The target was the bacterial large ribosomal subunit protein uL30: MAEKKKSKLKITLVKSLIGRPETQRRTVRALGLTRMHQTVEQNDVPQIRGMVNRIRHLVKVEEA

The starting antibody Fv, with its heavy chain (HC) and light chain (LC) each numbered sequentially, was: VH: EVQLQQSGAELVRPGASVKLSCTASGFTFTSHSVHWVKQRPEQGLEWIGRILPKTGNTRYAPKFQDKATITADTSSNTAYLQLSSLTSEDTAVYYCTRSSKNPIFPLKYWGQGTTLTVSS VL: DIQMTQTTSSLSASLGDRVTISCRASQDISKILNWYQQKPDGTVKLLIYYASDLASGVPSRFSGSGSGTDYSLTISNLEQEDIATYFCQQFFTLPYTFGGGTKLEIK

Modelled complex:
């Protein structure tokens, strides 16, 4: 199942949060994204994939 | 434009190994994951695993952990699927696919498939 | 592993019909579900991602719906080119499992 090291996702905020529903803003914040063009790393686990999909239109994602 | 060109059909004997190839064009090979999928008529589609060509990192479905080895050669933009200890259950069509720009999104581009026949 | 079930393995319909193909996951997959079309020649095309989002270049007569464990693909105004086998796939967690497929034939 797991390889030698744990899979990660690099998530970059690429769209403005202005005018977005509060639920989307909370999801962005919970991922650790606080400003435009910031990139965070998160574990590639189902909870994180669910959060990223809710805001898929606001972020760029790379597998790491 | 985006193309995944797979190697030709293979006829091999049980117990042998085979290495199937998937050559990419029309995109930056190291910017996307490449996945392999097995198709048998009665079993449908089975996800085998994927590679990140940039790092060489792989993930496999548990069923294929001891059967399949996925590699990539960034100089030739080619991903490979090696299958070992072949049995009749390995007779199938094998597809390579590429993820969308975001790797958590669907397998958008598919190769034409390679037919593998394992026969005594 | 998450089991994906398409209980209907084949169906026949007439041109112009509306058909619905079902897919059930063994656990909640949070709408991270794709639909693929495989033509008789083996060519595979992405139709729907995230349960309901239409992939670029896919005709609007295709639509997807569902949440939790229950998902469906609907084809309205069936056309000859829609002869194919349709697969769902969860992309929520490894391994990314597929449904068994539903073969669509047109009378």
């Amino acid at each position: 199942m797991a390889e030698k090291k744990k899979s990660k996702l690099k998530i970059t905020l690429v769209k403005s949060l202005i005018g977005r529903p509060e639920t989307q803003r909370r999801t962005v914040r919970a991922l650790g994204l606080t400003r435009m063009h910031q990139t965070v790393e998160q574990n590639d686990v189902p909870q994180i994939r669910g959060m990223v999909n809710r805001i898929r239109h606001l972020v760029k994602v790379e597998e790491a | 434009e985006v193309q995944l060109q797979q190697s030709g059909a293979e006829l091999v004997r049980p117990g042998a190994s085979v290495k199937l190839s998937c050559t990419a064009s029309g995109f930056t090979f190291t910017s996307h994951s490449v996945h392999w999928v097995k198709q048998r008529p009665e079993q449908g589609l089975e996800w085998i695993g994927r590679i990140l060509p940039k790092t060489g990192n792989t993930r496999y479905a548990p069923k294929f952990q001891d059967k399949a080895t996925i590699t990539a050669d960034t100089s030739s933009n080619t991903a490979y699927l090696q299958l070992s200890s072949l049995t009749s259950e390995d007779t199938a069509v094998y597809y390579c696919t590429r993820s969308s720009k975001n790797p958590i999104f669907p397998l958008k581009y598919w190769g034409q498939g390679t037919t593998l026949t394992v026969s005594s | 592993d998450i089991q994906m079930t398409q209980t209907t393995s084949s169906l026949s319909a007439s041109l112009g019909d509306r058909v619905t193909i079902s897919c059930r996951a063994s656990q909640d997959i949070s709408k991270i579900l794709n639909w693929y079309q495989q033509k008789p020649d083996g060519t595979v095309k992405l139709l729907i991602y995230y349960a309901s989002d239409l992939a670029s270049g896919v005709p609007s007569r295709f639509s997807g719906s569902g949440s939790g464990t229950d998902y469906s693909l609907t084809i309205s105004n069936l056309e000859q080119e829609d002869i194919a086998t349709y697969f769902c796939q969860q992309f929520f967690t490894l391994p990314y499992t597929f449904g068994g497929g539903t073969k669509l034939e047109i009378k």

However plausible they seem, all structures and binding effects described here were computed, not measured.

The first mutant changed HC S to D at position 33 and L to F at position 52, and the modelled interaction got weaker. HC L52 had packed on target E63, which HC S33 only grazed. No reliable pose emerged, but aspartate may have repelled the glutamate, or phenylalanine crowded it.

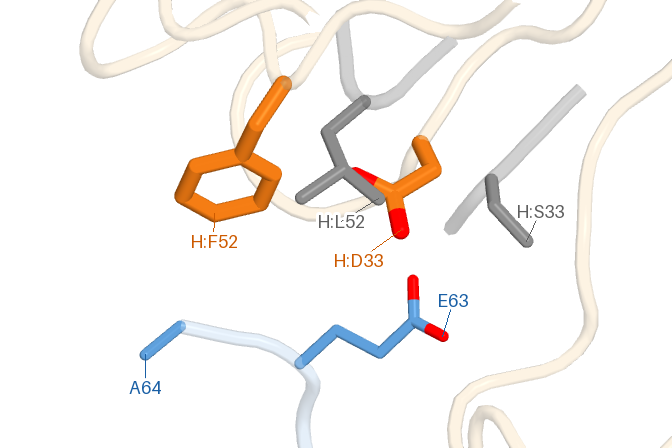
HC S to D at position 33 and L to F at position 52 are shown near target E63 and A64, with old side chains gray, new ones orange and target residues blue. Throughout, dashed lines are the polar contacts of just the one model drawn; a bond that most other predictions lack is treated as absent in the text.

Changing HC S to Y at position 33 and I to L at position 104 weakened the modelled interaction. HC I104 had rested against target L9, R49, V52 and V61. The mutant could not be placed confidently, so either leucine's different branching or tyrosine's bulk beside target E63 could have been responsible.

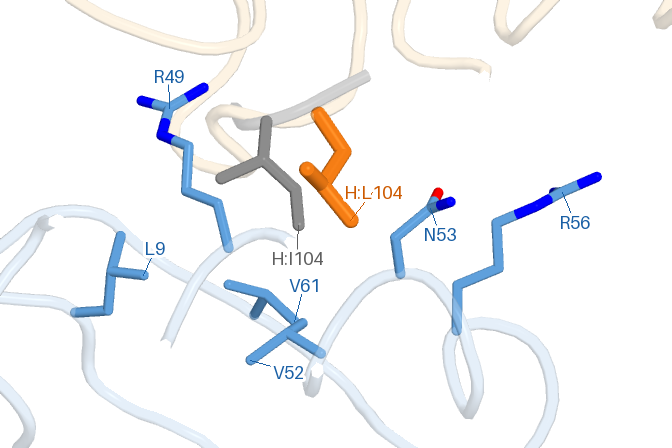
HC I to L at position 104 is shown with target L9, R49, V52 and V61.

With HC K to S at position 101 and I to P at position 104, the modelled interaction became much stronger. HC S101, like the lysine, only brushed target V61, and HC P104 kept just the isoleucine's contact with V61. The pose shifted, however, and HC F105 now packed on target L9 and R49. Proline may have stiffened CDR-H3 in a shape that presented this aromatic ring, although the two mutations were not separated. The gain came despite lost packing by HC N102 and P103 and the approach of HC R59 to the like-charged target K4. This mutant became the parent sequence.

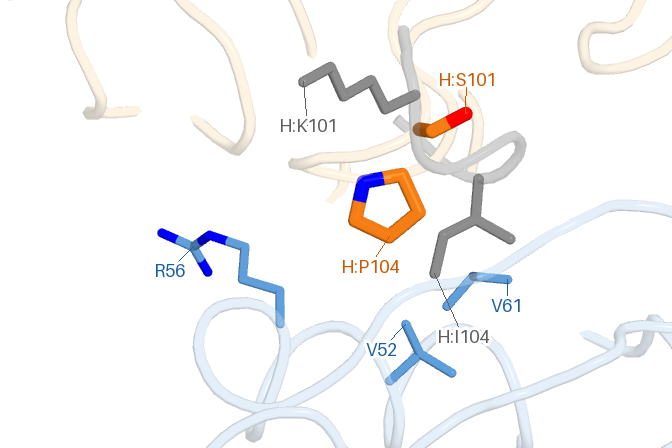
HC I to P at position 104 and K to S at position 101 are shown near target V52, R56 and V61, with the old binder laid onto the new pose.

The next mutant combined HC S to H at position 33 and P to G at position 104 with LC S to R at position 30 and F to R at position 92. Its modelled interaction was far weaker. In the parent sequence, HC S33 hydrogen-bonded to target E63 and the LC S30 backbone to target N53, while HC P104 and LC F92 packed on target V61 and P46, respectively. No dependable pose was found. Glycine may have loosened the loop, and the arginines brought positive charge toward an already basic helix.

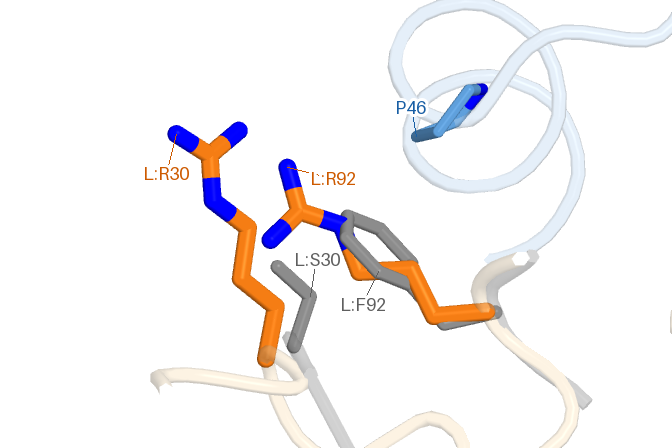
LC S to R at position 30 and F to R at position 92 are shown near target P46, with the mutant laid onto the earlier pose.

HC R to P at position 50, together with LC Y to I at position 50 and F to Y at position 92, greatly weakened the modelled interaction and left the pose uncertain. HC R50 had formed a salt bridge with target E63 and a hydrogen bond with target S7, neither of which a proline side chain could supply. Isoleucine also lacked the broad ring that LC Y50 had laid against target N53 and R56.

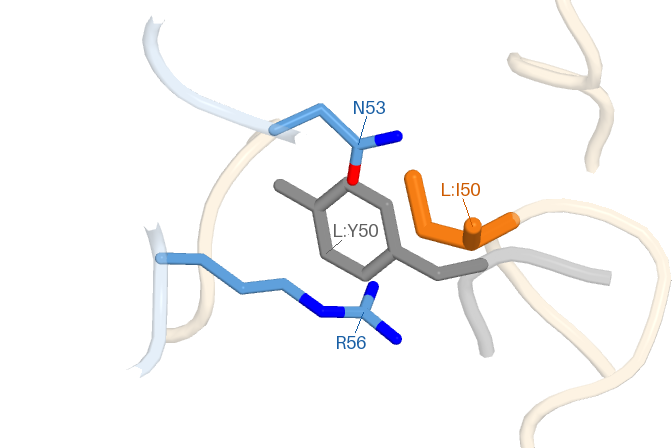
LC Y to I at position 50 is shown with target N53 and R56.

Mutating LC I to L at position 32 and F to Y at position 92 left the modelled interaction about the same. Leucine still packed on target R49 and N53, and tyrosine on target P46, as suited such conservative replacements. HC S101 gained contact with target K60, but the parent sequence was retained.

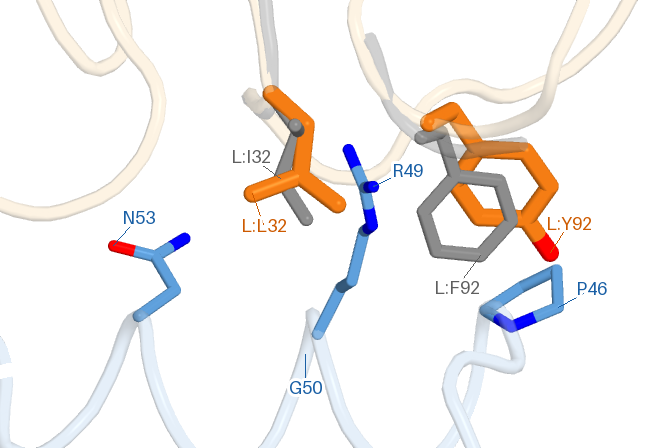
LC I to L at position 32 and F to Y at position 92 are shown with target P46, R49, G50 and N53.

A much weaker modelled interaction followed from LC Y to V at position 50 and F to Y at position 91. The shorter valine reached target R56 but no longer N53, while LC Y91 kept the backbone hydrogen bond to target R49. Despite some new CDR-H3 contacts, the HC R50 salt bridge was lost, as was the packing of HC P104 on target V61 and HC F105 on target L9. The disturbance thus appeared to spread across both chains.

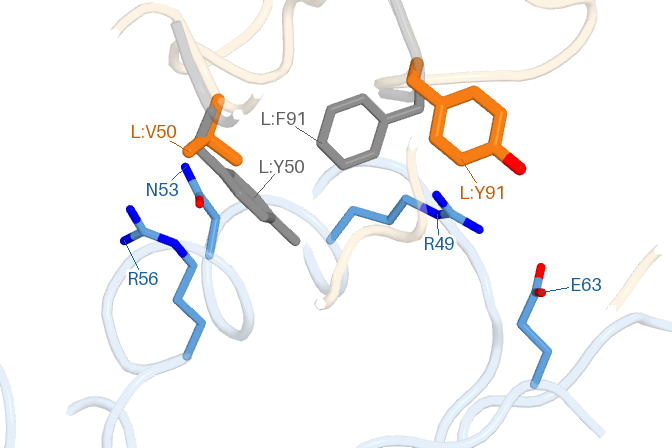
LC Y to V at position 50 and F to Y at position 91 are shown with target R49, N53, R56 and E63.

When HC S to V at position 101 was paired with LC I to N at position 32, the modelled interaction weakened sharply, with no trustworthy pose. HC S101 had hardly met target V61, whereas LC I32 had packed on target R49 and N53. Polar asparagine may have been a poor partner for the hydrocarbon parts of those side chains, though valine could also have altered CDR-H3.

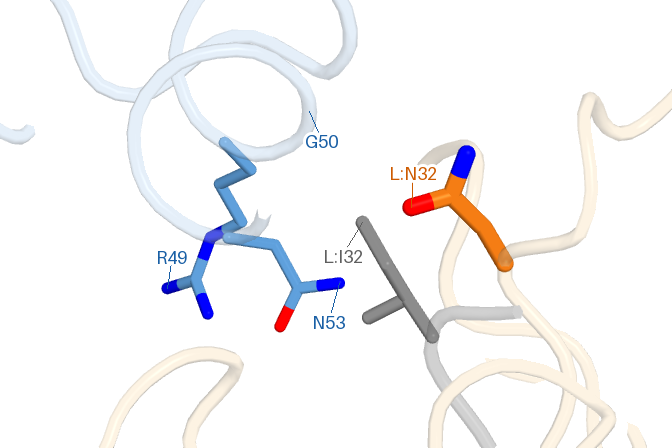
LC I to N at position 32 is shown with target R49, G50 and N53.

LC K to R at position 31 and F to Y at position 91 also made the modelled interaction far weaker, and the binder's placement was unresolved. LC K31 had only skimmed target N53, and LC F91 had bonded to target R49 through its backbone. These contacts did not explain the loss, but both mutants with LC Y91 had fared badly, suggesting that its hydroxyl was hard to accommodate.

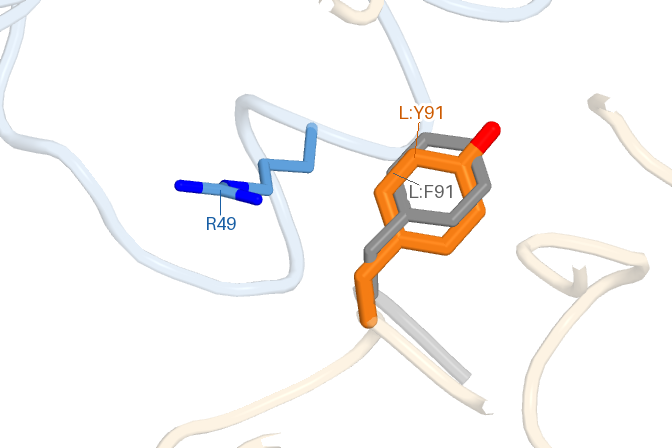
LC F to Y at position 91 is shown near target R49, with the mutant laid onto the earlier pose.

For HC R to H at position 50 and N to E at position 57, the modelled interaction was much weaker and no convincing pose appeared. Histidine, shorter and mostly uncharged, probably could not replace arginine's bonds to target S7 and E63. HC N57 had lain at the fringe, by target K5 and A64, and any attraction between the new glutamate and that lysine was evidently insufficient.

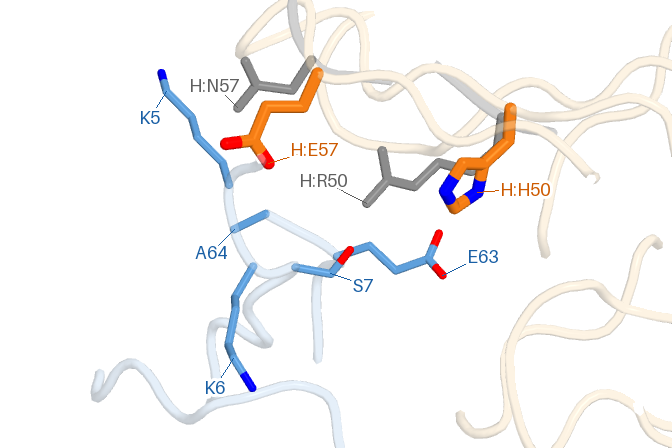
HC N to E at position 57 and R to H at position 50 are shown with target K5, S7, E63 and A64.

Another mutant carried HC S to N at position 33 and P to L at position 104, plus LC F to I at position 92 and T to F at position 93. The modelled interaction weakened greatly. HC N33 bonded to the backbone of target E63, HC L104 reached target R49 and V52 as well as V61, and both new LC residues packed on target P46. HC L52 lost its packing on E63, but HC R50 and LC Y96 gained contacts there. The contacts therefore offered little explanation, and the loss of proline's rigidity was one possible cause.

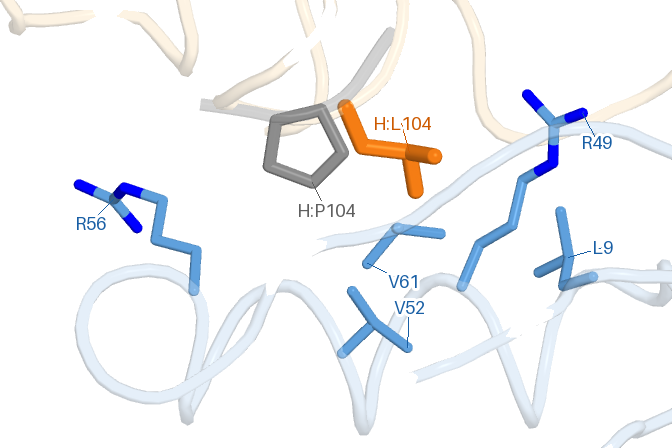
HC P to L at position 104 is shown with target L9, R49, V52 and V61.

Three LC mutations, I to L at position 32, F to Y at position 92 and L to F at position 94, strengthened the modelled interaction. The first two preserved their packing and had been neutral as a pair, which pointed to the third. LC L94 had made no steady contact, whereas phenylalanine lightly touched target S7, D44, R49 and E63, perhaps filling a gap between them. This became the parent sequence.

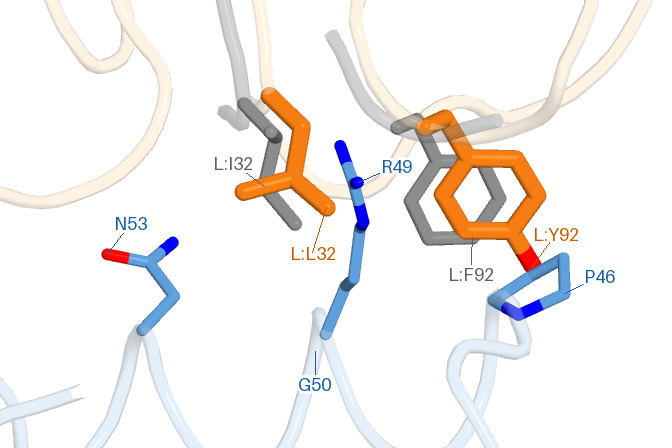
LC I to L at position 32 and F to Y at position 92 are shown with target P46, R49, G50 and N53.

Combining HC S to D at position 99 with LC T to S at position 93 and Y to I at position 96 gave a far weaker modelled interaction and no credible pose. LC Y96 had both packed on and hydrogen-bonded to target R49, and isoleucine offered neither ring nor hydroxyl. HC S99 had lain near target E63, where aspartate risked repulsion. LC T93 had only grazed target P46.

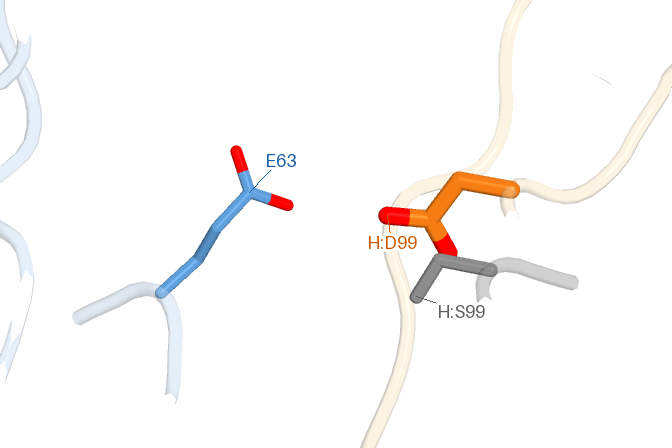
HC S to D at position 99 is shown with target E63.

HC P to I at position 104, with LC K to N at position 31, F to S at position 91 and F to L at position 94, weakened the modelled interaction substantially. HC I104 packed on target R49 and V52 instead of V61. LC S91 kept the backbone bond to R49, but LC N31 and L94 made no steady contact, and LC Y96 stopped packing on R49. New contacts from HC N57 and N102 apparently did not offset this thinner aromatic cover and the loss of proline.

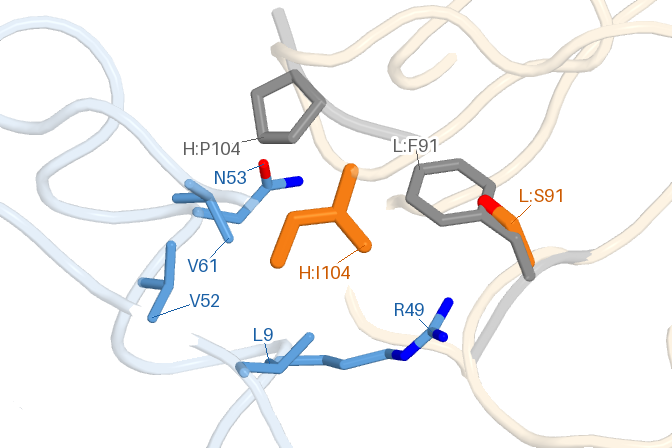
HC P to I at position 104 and LC F to S at position 91 are shown with target L9, R49, V52, N53 and V61.

The modelled interaction was essentially unchanged by HC T to N at position 55 with LC F to S at position 91 and T to S at position 93. HC N55 newly brushed target A64, LC S93 still grazed target P46, and the LC S91 backbone held target R49. Packing gained by HC P103 on target V61 and LC F94 on R49 may have balanced the loss of the HC R50 salt bridge and of contacts from HC P104 and F105. The parent sequence stayed.

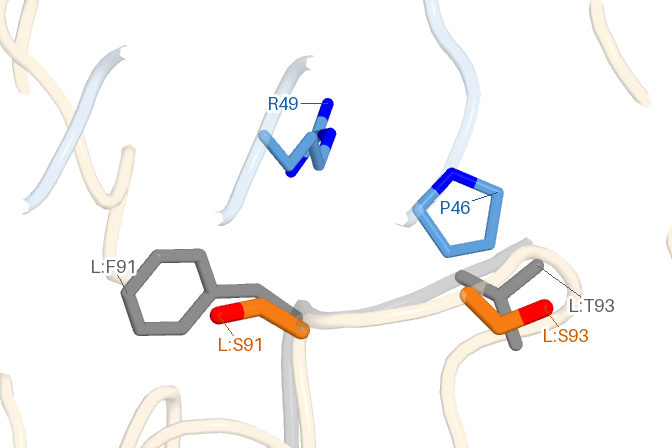
LC F to S at position 91 and T to S at position 93 are shown with target P46 and R49.

With HC V to I at position 34 and T to N at position 55, and LC K to N at position 31 and T to S at position 93, the modelled interaction grew stronger. HC position 34 remained without steady contact, HC N55 reached target A64, and LC N31 and S93 lightly touched target N53 and P46, respectively, as before. LC F94 again packed on target R49, this time without the losses seen in the preceding mutant. Removing a lysine near the basic helix may have helped, but no single mutation could be credited. All four were kept.

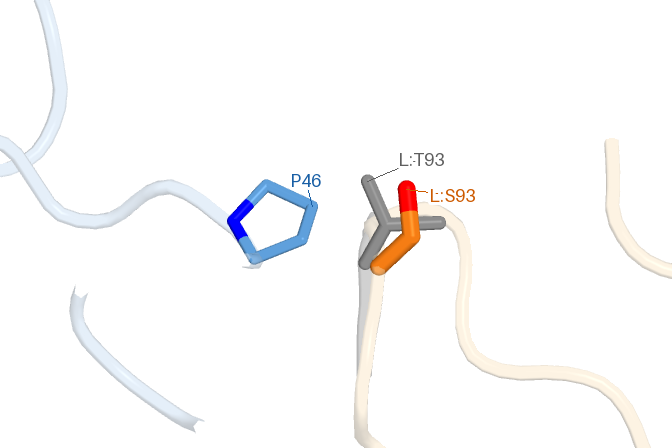
LC T to S at position 93 is shown with target P46.

This mutant was the best overall, with a confidently modelled interface and a far stronger predicted interaction than the starting design: VH: EVQLQQSGAELVRPGASVKLSCTASGFTFTSHSIHWVKQRPEQGLEWIGRILPKNGNTRYAPKFQDKATITADTSSNTAYLQLSSLTSEDTAVYYCTRSSSNPPFPLKYWGQGTTLTVSS VL: DIQMTQTTSSLSASLGDRVTISCRASQDISNLLNWYQQKPDGTVKLLIYYASDLASGVPSRFSGSGSGTDYSLTISNLEQEDIATYFCQQFYSFPYTFGGGTKLEIK

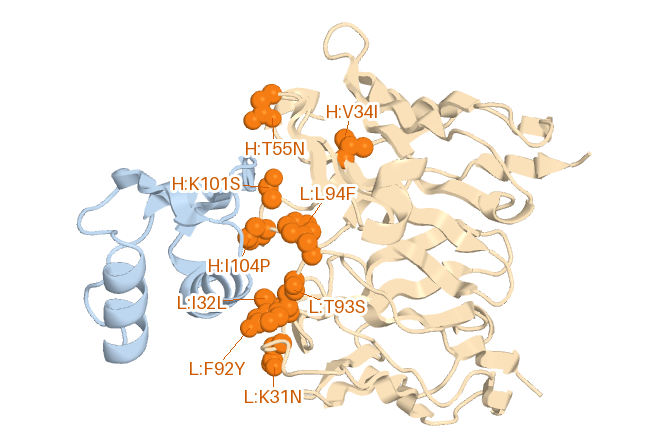
The whole final complex is shown with the target pale blue, the binder pale orange and side chains that differ from the start as orange spheres.

Taken together, the predictions favored surrounding target R49 with aromatic and nonpolar side chains: HC F105 and LC L32, F94 and Y96, with hydrogen bonds from LC Y96 and the LC F91 backbone. Target E63 was best served by the positive charge of HC R50, the small hydroxyl of HC S33 and packing from HC L52, while HC R50 and R59 bonded to target S7. Elsewhere they favored a compact proline at HC position 104 against target V61, a ring at LC position 92 against target P46, and LC Y50 across target N53 and R56, with the acidic LC D53 pairing with R56.

Although never tested singly, the mutations to avoid appeared to be acidic or bulky residues beside target E63, added arginines near the basic helix, tyrosine at LC position 91, and replacement of HC R50, HC P104, LC Y50 or LC Y96. Extra contacts alone did not ensure stronger predicted binding.